The target is the bacterial small ribosomal subunit protein uS8.

Target sequence: MANHDPISDMLTRIRNASEKRHESTKVPASRMSRSIAKVLQQEGFIAEISEQGEGVRTELVLGLKYSGKHRQPTIRSMQRVSKPGLRIYKNTRGLPKVLGGLGVAIISTSKGVMSDRDARKQGVGGEVLCYVY

Starting binder sequence: GYSPAFLNRLGERIMRIVDRYERISEDEAEDELEEVLREFGFSLLREDFDFIFFLLPRAAHRVANLDPSEAERLEYKNAMPDAVVEIQRRQNQ

Folding the sequences together gives this model.
């Protein structure tokens, strides 16, 4: 409503497309959406990342992944944590661990957007954007 | 409950599948996990089994691509038996 949250919108698009078993989904391209998509790809949650369009209309095209006999989405859950109305920050020691390390928390740090694992390795904390598993 | 030794053996059996995951088919991995769980006495509902199987490629990806420490590998080994036990606990309620 009054609070715009492009990260929440991105997560919703990915979740909806995965639930419908689409091969890909499109999200508006931005520094933040590119950064989040890169972490998702590095963690194995999405396949390829490509871009379409020009200028402000540029979109990311995210390849979605499925596995097993029943072709279940590789992404089971995406949860927005920090929100425009309530930001959540953690220092390095307080960074969350998702499913014993099998999931990921995506962290916005002074050194960039990265996984909780990478943030721990670099000794930085930051804003907890979302959990994925 | 389950003894630490029992859970460790279950975790080791599951990690054998994880370590081979990229060299076998997904159908083979699923069948092997189903057999391991049955061997250890678990009979899970389909949805619950699917959740446990879902964790397998997650662990495999991390083992194959992130060069995990021994402590991190131990966390992965424990996460799947912990999920199985939690599901069984709920079913016994």
């Amino acid at each position: 409503m009054a609070n715009h949250d492009p990260i929440s919108d991105m997560l919703t698009r990915i979740r909806n497309a995965s639930e419908k078993r689409h091969e890909s989904t499109k999200v508006p391209a931005s520094r933040m959406s590119r950064s989040i998509a890169k972490v998702l790809q590095q963690e194995g949650f999405i396949a390829e990342i490509s871009e379409q369009g020009e200028g402000v209309r540029t979109e990311l095209v995210l390849g979605l992944k499925y596995s097993g006999k029943h072709r279940q989405p590789t992404i089971r859950s995406m949860q927005r944590v920090s929100k425009p109305g309530l930001r959540i920050y953690k220092n390095t020691r307080g960074l969350p661990k998702v499913l014993g390390g099998l999931g990921v928390a995506i962290i916005s740090t002074s050194k960039g957007v990265m996984s909780d694992r990478d943030a721990r390795k670099q000794g930085v904390g930051g804003e907890v954007l979302c959990y994925v598993y | 409950g389950y003894s630490p030794a029992f859970l460790n053996r279950l975790g080791e059996r599951i990690m054998r599948i994880v370590d081979r995951y990229e060299r076998i088919s997904e159908d083979e991995a699923e069948d092997e996990l189903e057999e391991v769980l049955r061997e250890f006495g678990f009979s899970l509902l389909r949805e619950d089994f699917d959740f446990i199987f879902f964790l397998l490629p997650r662990a495999a990806h991390r083992v194959a691509n992130l060069d995990p420490s021994e402590a991190e590998r131990l966390e992965y080994k424990n996460a799947m038996p912990d999920a199985v036990v939690e599901i069984q606990r709920r079913q016994n309620q």

All structures and binding outcomes below come from computational prediction, and none has been measured.

## Mutant 1: L45R

L45R is predicted to leave binding about the same as in the parent, the best design so far and here the starting binder. Position 45 lies in a binder loop, where neither leucine nor arginine keeps in touch with the target, so the new charge has no partner across the interface. The parent stays.

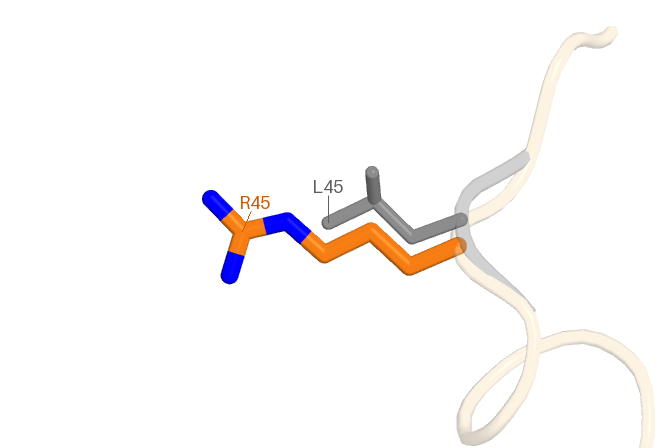
L45R, with the old side chain in gray and the new in orange; target residues, blue in these close-ups, are too distant to appear. Here and below, any dashes link polar atoms that lie close in one sampled model; the discussion ignores those that don't recur across predictions.

## Mutant 2: F51W/R58N

Together, F51W/R58N are predicted to weaken binding. Both swaps fall in binder helix 3. The larger W51 keeps phenylalanine's contacts with target R76 and Y133 and adds L99. N58 retains arginine's hydrogen bond to the target L102 backbone, but gives up the salt bridge and backbone hydrogen bond to E43 and the contact with F45. Those losses are a plausible cause, though this pair alone cannot separate the swaps. Neither is kept.

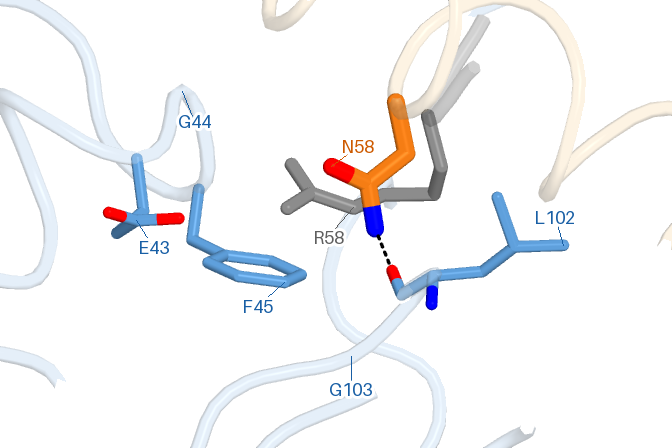
R58N beside target E43, G44, F45, L102 and G103.

## Mutant 3: R46E

Predicted binding is essentially unchanged by R46E. In either form, this helix 3 residue only grazes target H70, which may be why reversing its charge matters so little. Binder L66 loses a contact with target R117 at no apparent cost. The parent is retained.

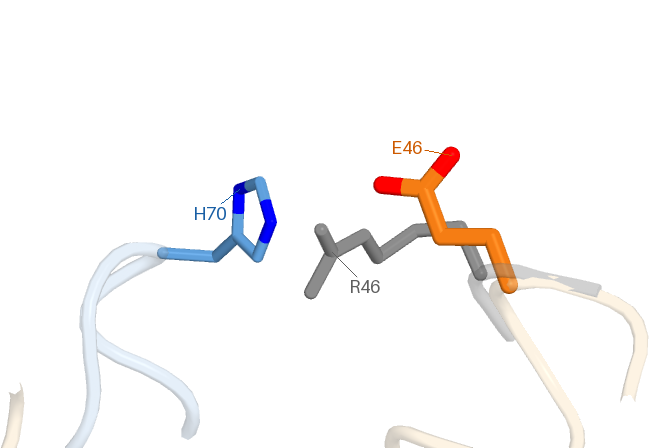
R46E next to target H70.

## Mutant 4: D67L

D67L is predicted to weaken binding sharply, and the mutant cannot be placed reliably on the target. Binder D67, in the loop before helix 4, only brushes target R117, so its contacts do not explain the result. The aspartate may instead help shape the loop in a way leucine cannot. The swap is dropped.

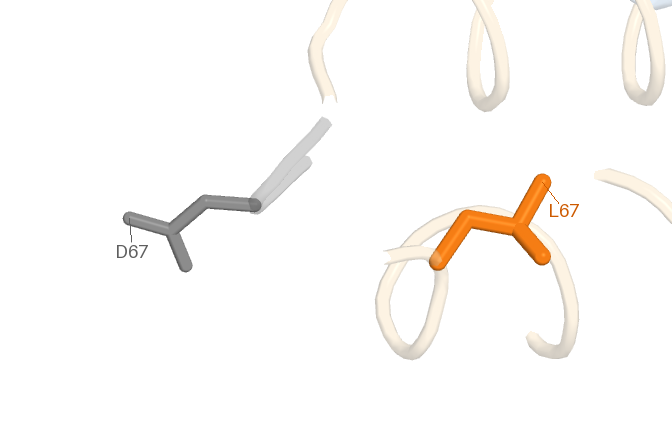
D67L, with the mutant laid onto the parent's pose and no target residue near enough to draw.

## Mutant 5: E30D/E75L

With E30D/E75L, predicted binding weakens greatly, and no trustworthy arrangement of the complex emerges. In the parent, E30 of helix 2 lies against target K69, and E75 of helix 4 forms a salt bridge with target K97. Aspartate shortens the first side chain, while leucine removes the charge of the second. Either or both could be responsible, and the parent stands.

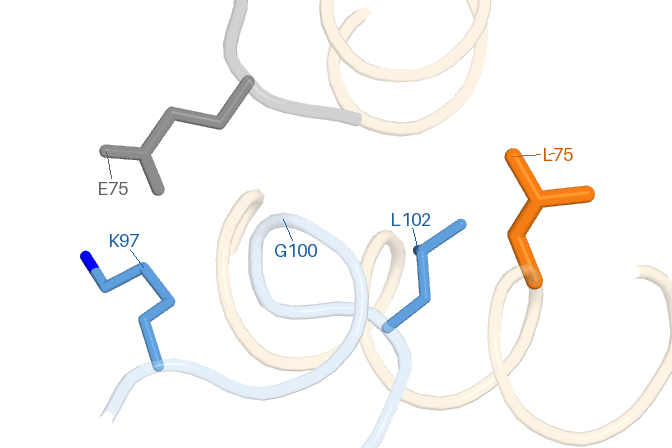
E75L near target K97, G100 and L102, with the mutant laid onto the parent's pose.

## Mutant 6: D27K/H61R

The pair D27K/H61R is predicted to weaken binding. Binder D27 rests against target K69, while binder H61 hydrogen-bonds to the backbone of target Q42 and E43 and touches G44. Neither replacement holds a lasting contact. Lysine may be repelled by K69, and arginine may fit poorly where the compact histidine sits, but their effects are entangled here. Both are discarded.

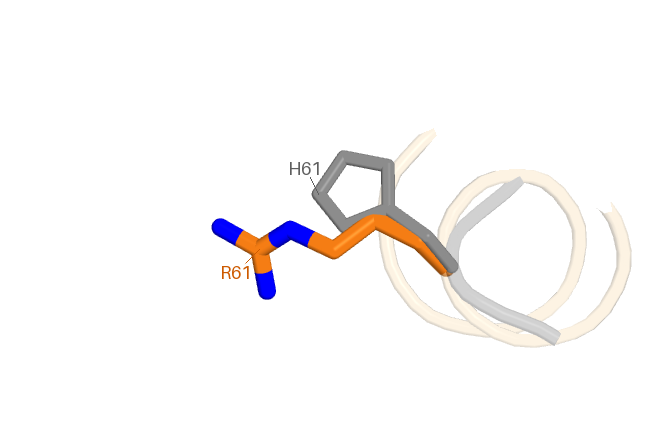
H61R, with the parent binder laid onto the new pose and no target residue in range.

## Mutant 7: R58N

R58N on its own is predicted to weaken binding severely, leaving the binder's placement uncertain. The parent's arginine pairs with target E43, hydrogen-bonds to the backbone of E43 and L102, and leans on F45. Short, neutral asparagine probably cannot span these partners. The milder loss in mutant 2 suggests that F51W partly compensates there. R58 stays.

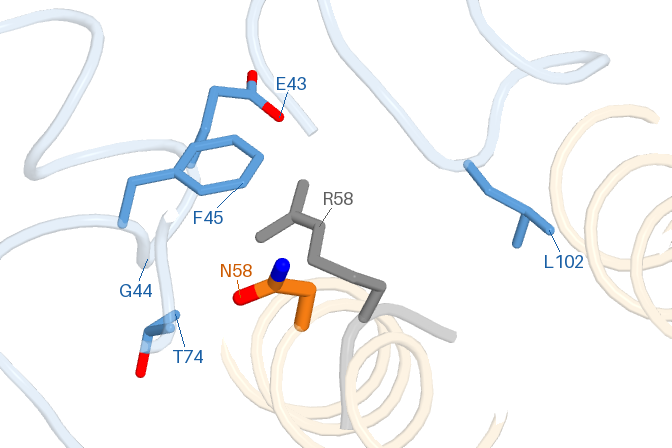
R58N among target E43, G44, F45, T74 and L102.

## Mutant 8: D27N

D27N makes no appreciable difference to predicted binding. Asparagine sits against target K69 much as aspartate does, so a negative charge seems dispensable at this helix 2 position, perhaps because binder D31 already supplies a salt bridge to that lysine. The parent carries on.

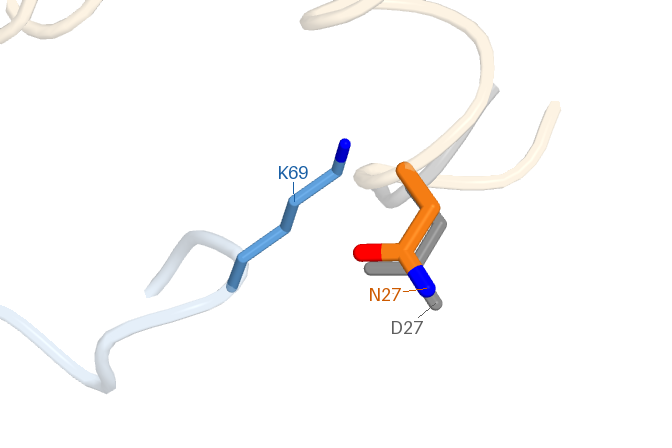
D27N alongside target K69.

## Mutant 9: H61R

Taken alone, H61R is predicted to weaken binding. Histidine's hydrogen bonds to the backbone of target Q42 and E43 disappear, and arginine only skims E43, G44 and K65. This spot appears to suit a compact ring better than a long, flexible cation. The swap could also account for the loss in mutant 6, and it is not kept.

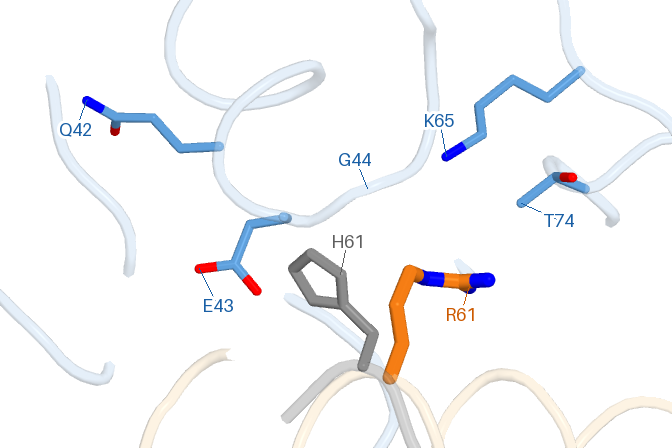
H61R with target Q42, E43, G44, K65 and T74.

## Mutant 10: F54I

F54I is predicted to strengthen binding. In helix 3, phenylalanine lies against target R76 and Y133, whereas isoleucine makes only glancing contact with S67, Q72, P73 and T74. Nearby, binder R46 now meets target H70, and binder D50 hydrogen-bonds to target Q72. In exchange, binder L55 leaves target L102, and binder R58 loses its salt bridge and hydrogen bond to target E43.

The smaller side chain may let the helix settle closer to the target's H70–Q72 loop, although the contacts show a trade more than a clear gain. This mutant becomes the parent.

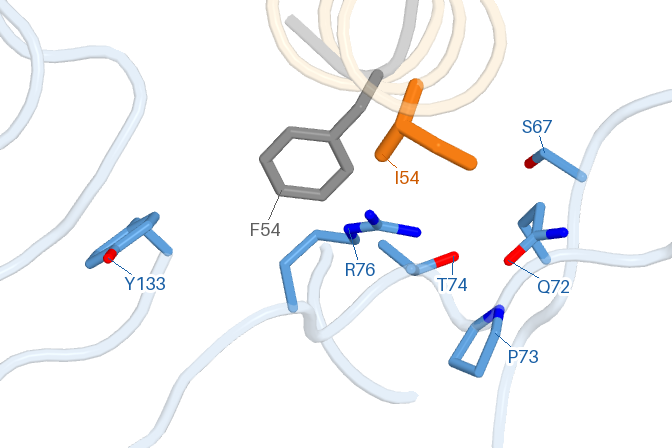
F54I amid target S67, Q72, P73, T74, R76 and Y133.

## Mutant 11: D67G

D67G is predicted to weaken binding greatly relative to the new parent. Glycine loses the faint contact with target R117, and helix 3 rearranges its contacts: binder R58 parts from target T74 and L102, while binder F51 and L55 gain L99 and L102, respectively. Since leucine and glycine both fare badly, a structural role for the aspartate looks plausible. The swap is set aside.

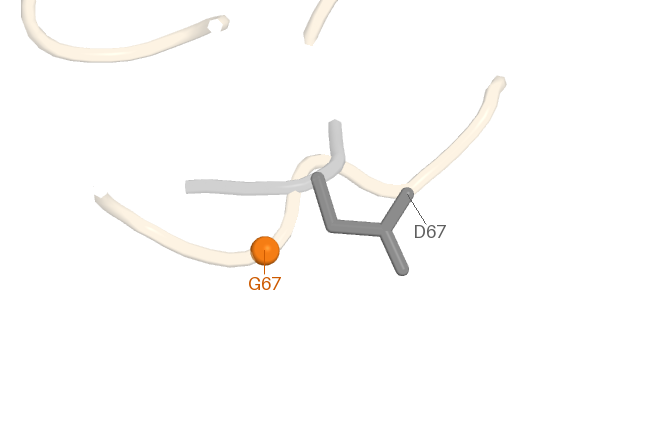
D67G, with no target residue close enough to show.

## Mutant 12: P57R/A79S

Predicted binding holds roughly level with P57R/A79S. In helix 3, proline hardly reaches target S67, while arginine hydrogen-bonds to S67 and T74 but brings its charge close to K65. In helix 4, serine keeps alanine's contact with target L102 and adds a hydrogen bond to the L99 backbone. Repulsion, or the cost of shedding water from polar groups, may offset the new bonds. Neither swap is carried forward.

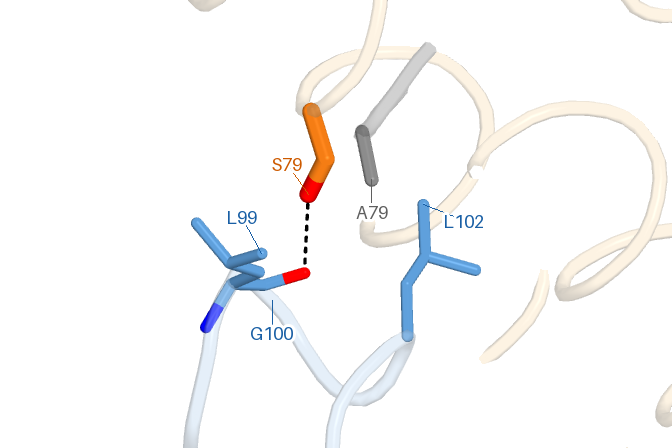
A79S beside target L99, G100 and L102.

## Mutant 13: P57V

The swap P57V is predicted to strengthen binding. Valine, like proline, only grazes target S67, so direct contact explains little. Elsewhere, binder L55 regains target L102 and binder E30 gains target G68, while binder R62 loses a hydrogen bond to the target E43 backbone.

Replacing a mid-helix proline restores a backbone NH and may steady helix 3. Arginine would restore it too, so mutant 12 may have carried offsetting costs. P57V joins F54I in the parent.

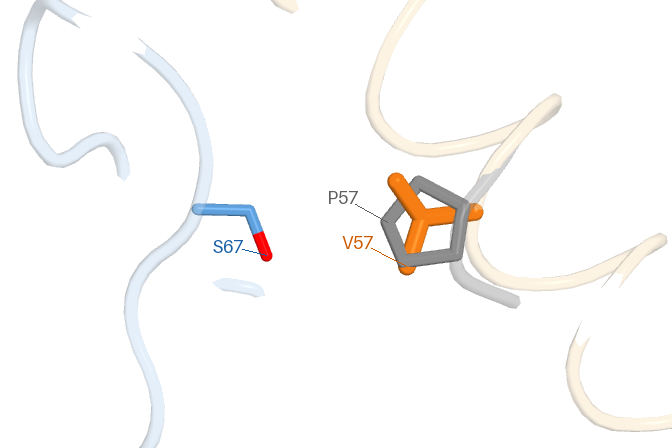
P57V next to target S67.

## Mutant 14: D19E

D19E has little effect on predicted binding. This helix 1 position does not engage the target with either acid, and the swap keeps the charge while adding just one methylene. The parent is unchanged.

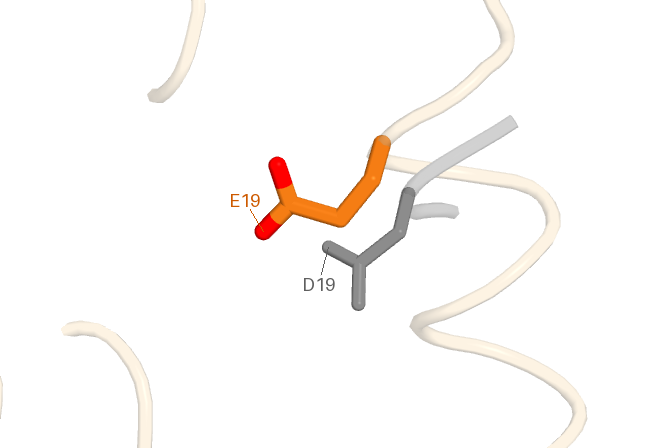
D19E, with no target residue within drawing distance.

## Mutant 15: D67N

For D67N, binding is predicted to stay about where it is. Asparagine brushes target R117 as lightly as aspartate does. Set beside the leucine and glycine mutants, this suggests that the position needs a short polar side chain, charged or not. Both residues commonly cap the start of a helix, a possible role here just ahead of helix 4. The parent keeps D67.

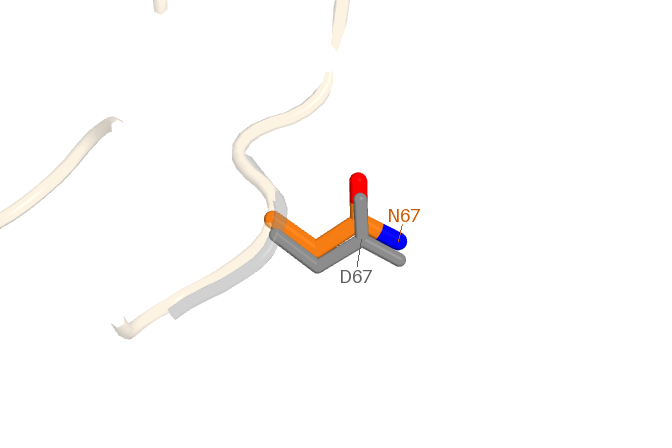
D67N, with no target residue nearby to draw.

## Mutant 16: D27E/E30D

D27E/E30D is predicted to neither strengthen nor weaken binding noticeably. In helix 2, the longer E27 makes only slight contact with target K69. The shorter D30 loses target G68 but keeps its contact and backbone hydrogen bond with K69. Tolerance of E30D here points toward E75L as the trouble in mutant 5, though the parent and the accompanying swap differ. Neither swap is adopted.

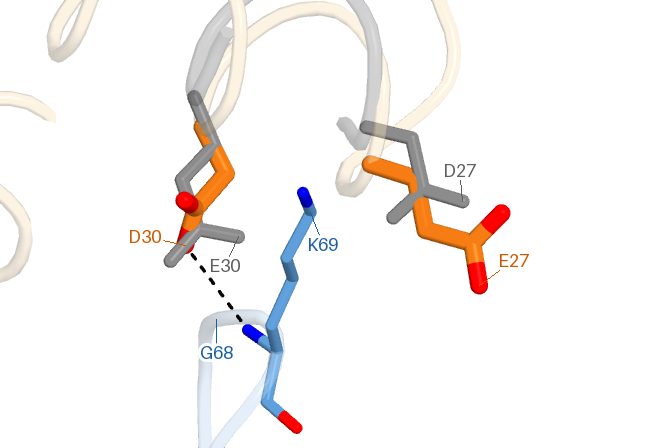
D27E and E30D by target G68 and K69.

## Mutant 17: L66D/Y76N

L66D/Y76N is predicted to strengthen binding. In the loop after helix 3, D66 keeps leucine's backbone hydrogen bond to target R117 and now rests against that residue, a suitable neighbor for an acid, although the like charge of target E43 is also close. In helix 4, tyrosine lies against target G101 and L102; asparagine keeps L102 and bonds to the G100 backbone through both its side chain and its main chain.

Binder H61 and R62 also gain hydrogen bonds to the backbone of target E43 and G103, respectively, while a few nonpolar contacts lapse. A closer polar fit may explain the gain, but neither swap can be credited alone. Both are kept.

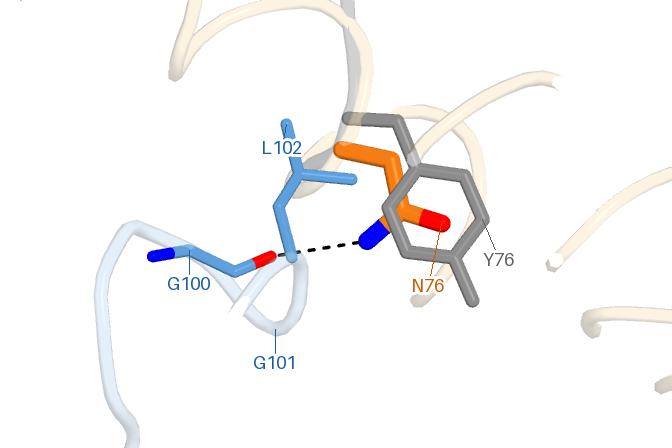
Y76N against target G100, G101 and L102.

## The resulting design

The best design overall carries F54I/P57V/L66D/Y76N. It is predicted to bind far more strongly than the starting binder, and its interface is modelled with confidence.

Final binder sequence: GYSPAFLNRLGERIMRIVDRYERISEDEAEDELEEVLREFGFSLLREDFDFIFILLVRAAHRVANDDPSEAERLENKNAMPDAVVEIQRRQNQ

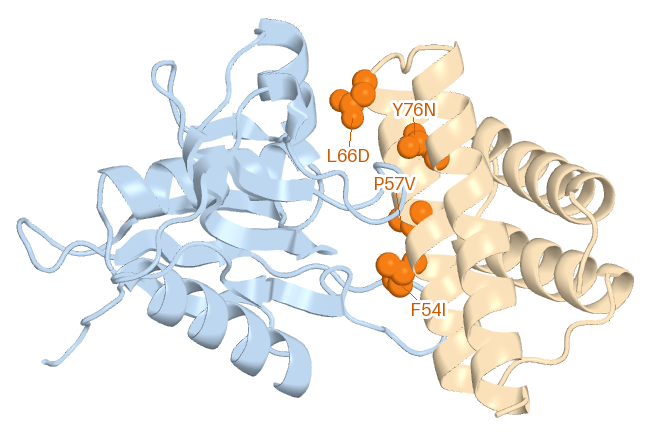
The final complex, with the target in pale blue, the binder in pale orange and the side chains that differ from the start as orange spheres.

## What the target wants

The predictions favor an interface centered on binder helix 3. Arginines at 58 and 62 pair with target E43 and hydrogen-bond to the G101–G103 backbone, while histidine at 61 bonds to the Q42–E43 backbone. Binder F51 covers target R76 and Y133, and binder L55 and A79 meet target L102, though these nonpolar contacts are less well tested. Isoleucine is preferred to phenylalanine at binder position 54, and valine to proline at 57.

Around this center, acidic binder residues meet the target's basic ones: D31 pairs with K69, E72 with R117 and E75 with K97. Binder positions 27 and 30 tolerate conservative swaps. Aspartate at 66 and asparagine at 76 are favored as a pair, facing target R117 and the G100 backbone. Position 67 needs aspartate or asparagine among the residues tried, despite having almost no target contact.

The predictions argue against asparagine at binder position 58, arginine at 61, and leucine or glycine at 67. Less certainly, they argue against removing the acid at 75. The swaps tried at 19, 45 and 46, away from the interface or at its edge, bring no predicted gain.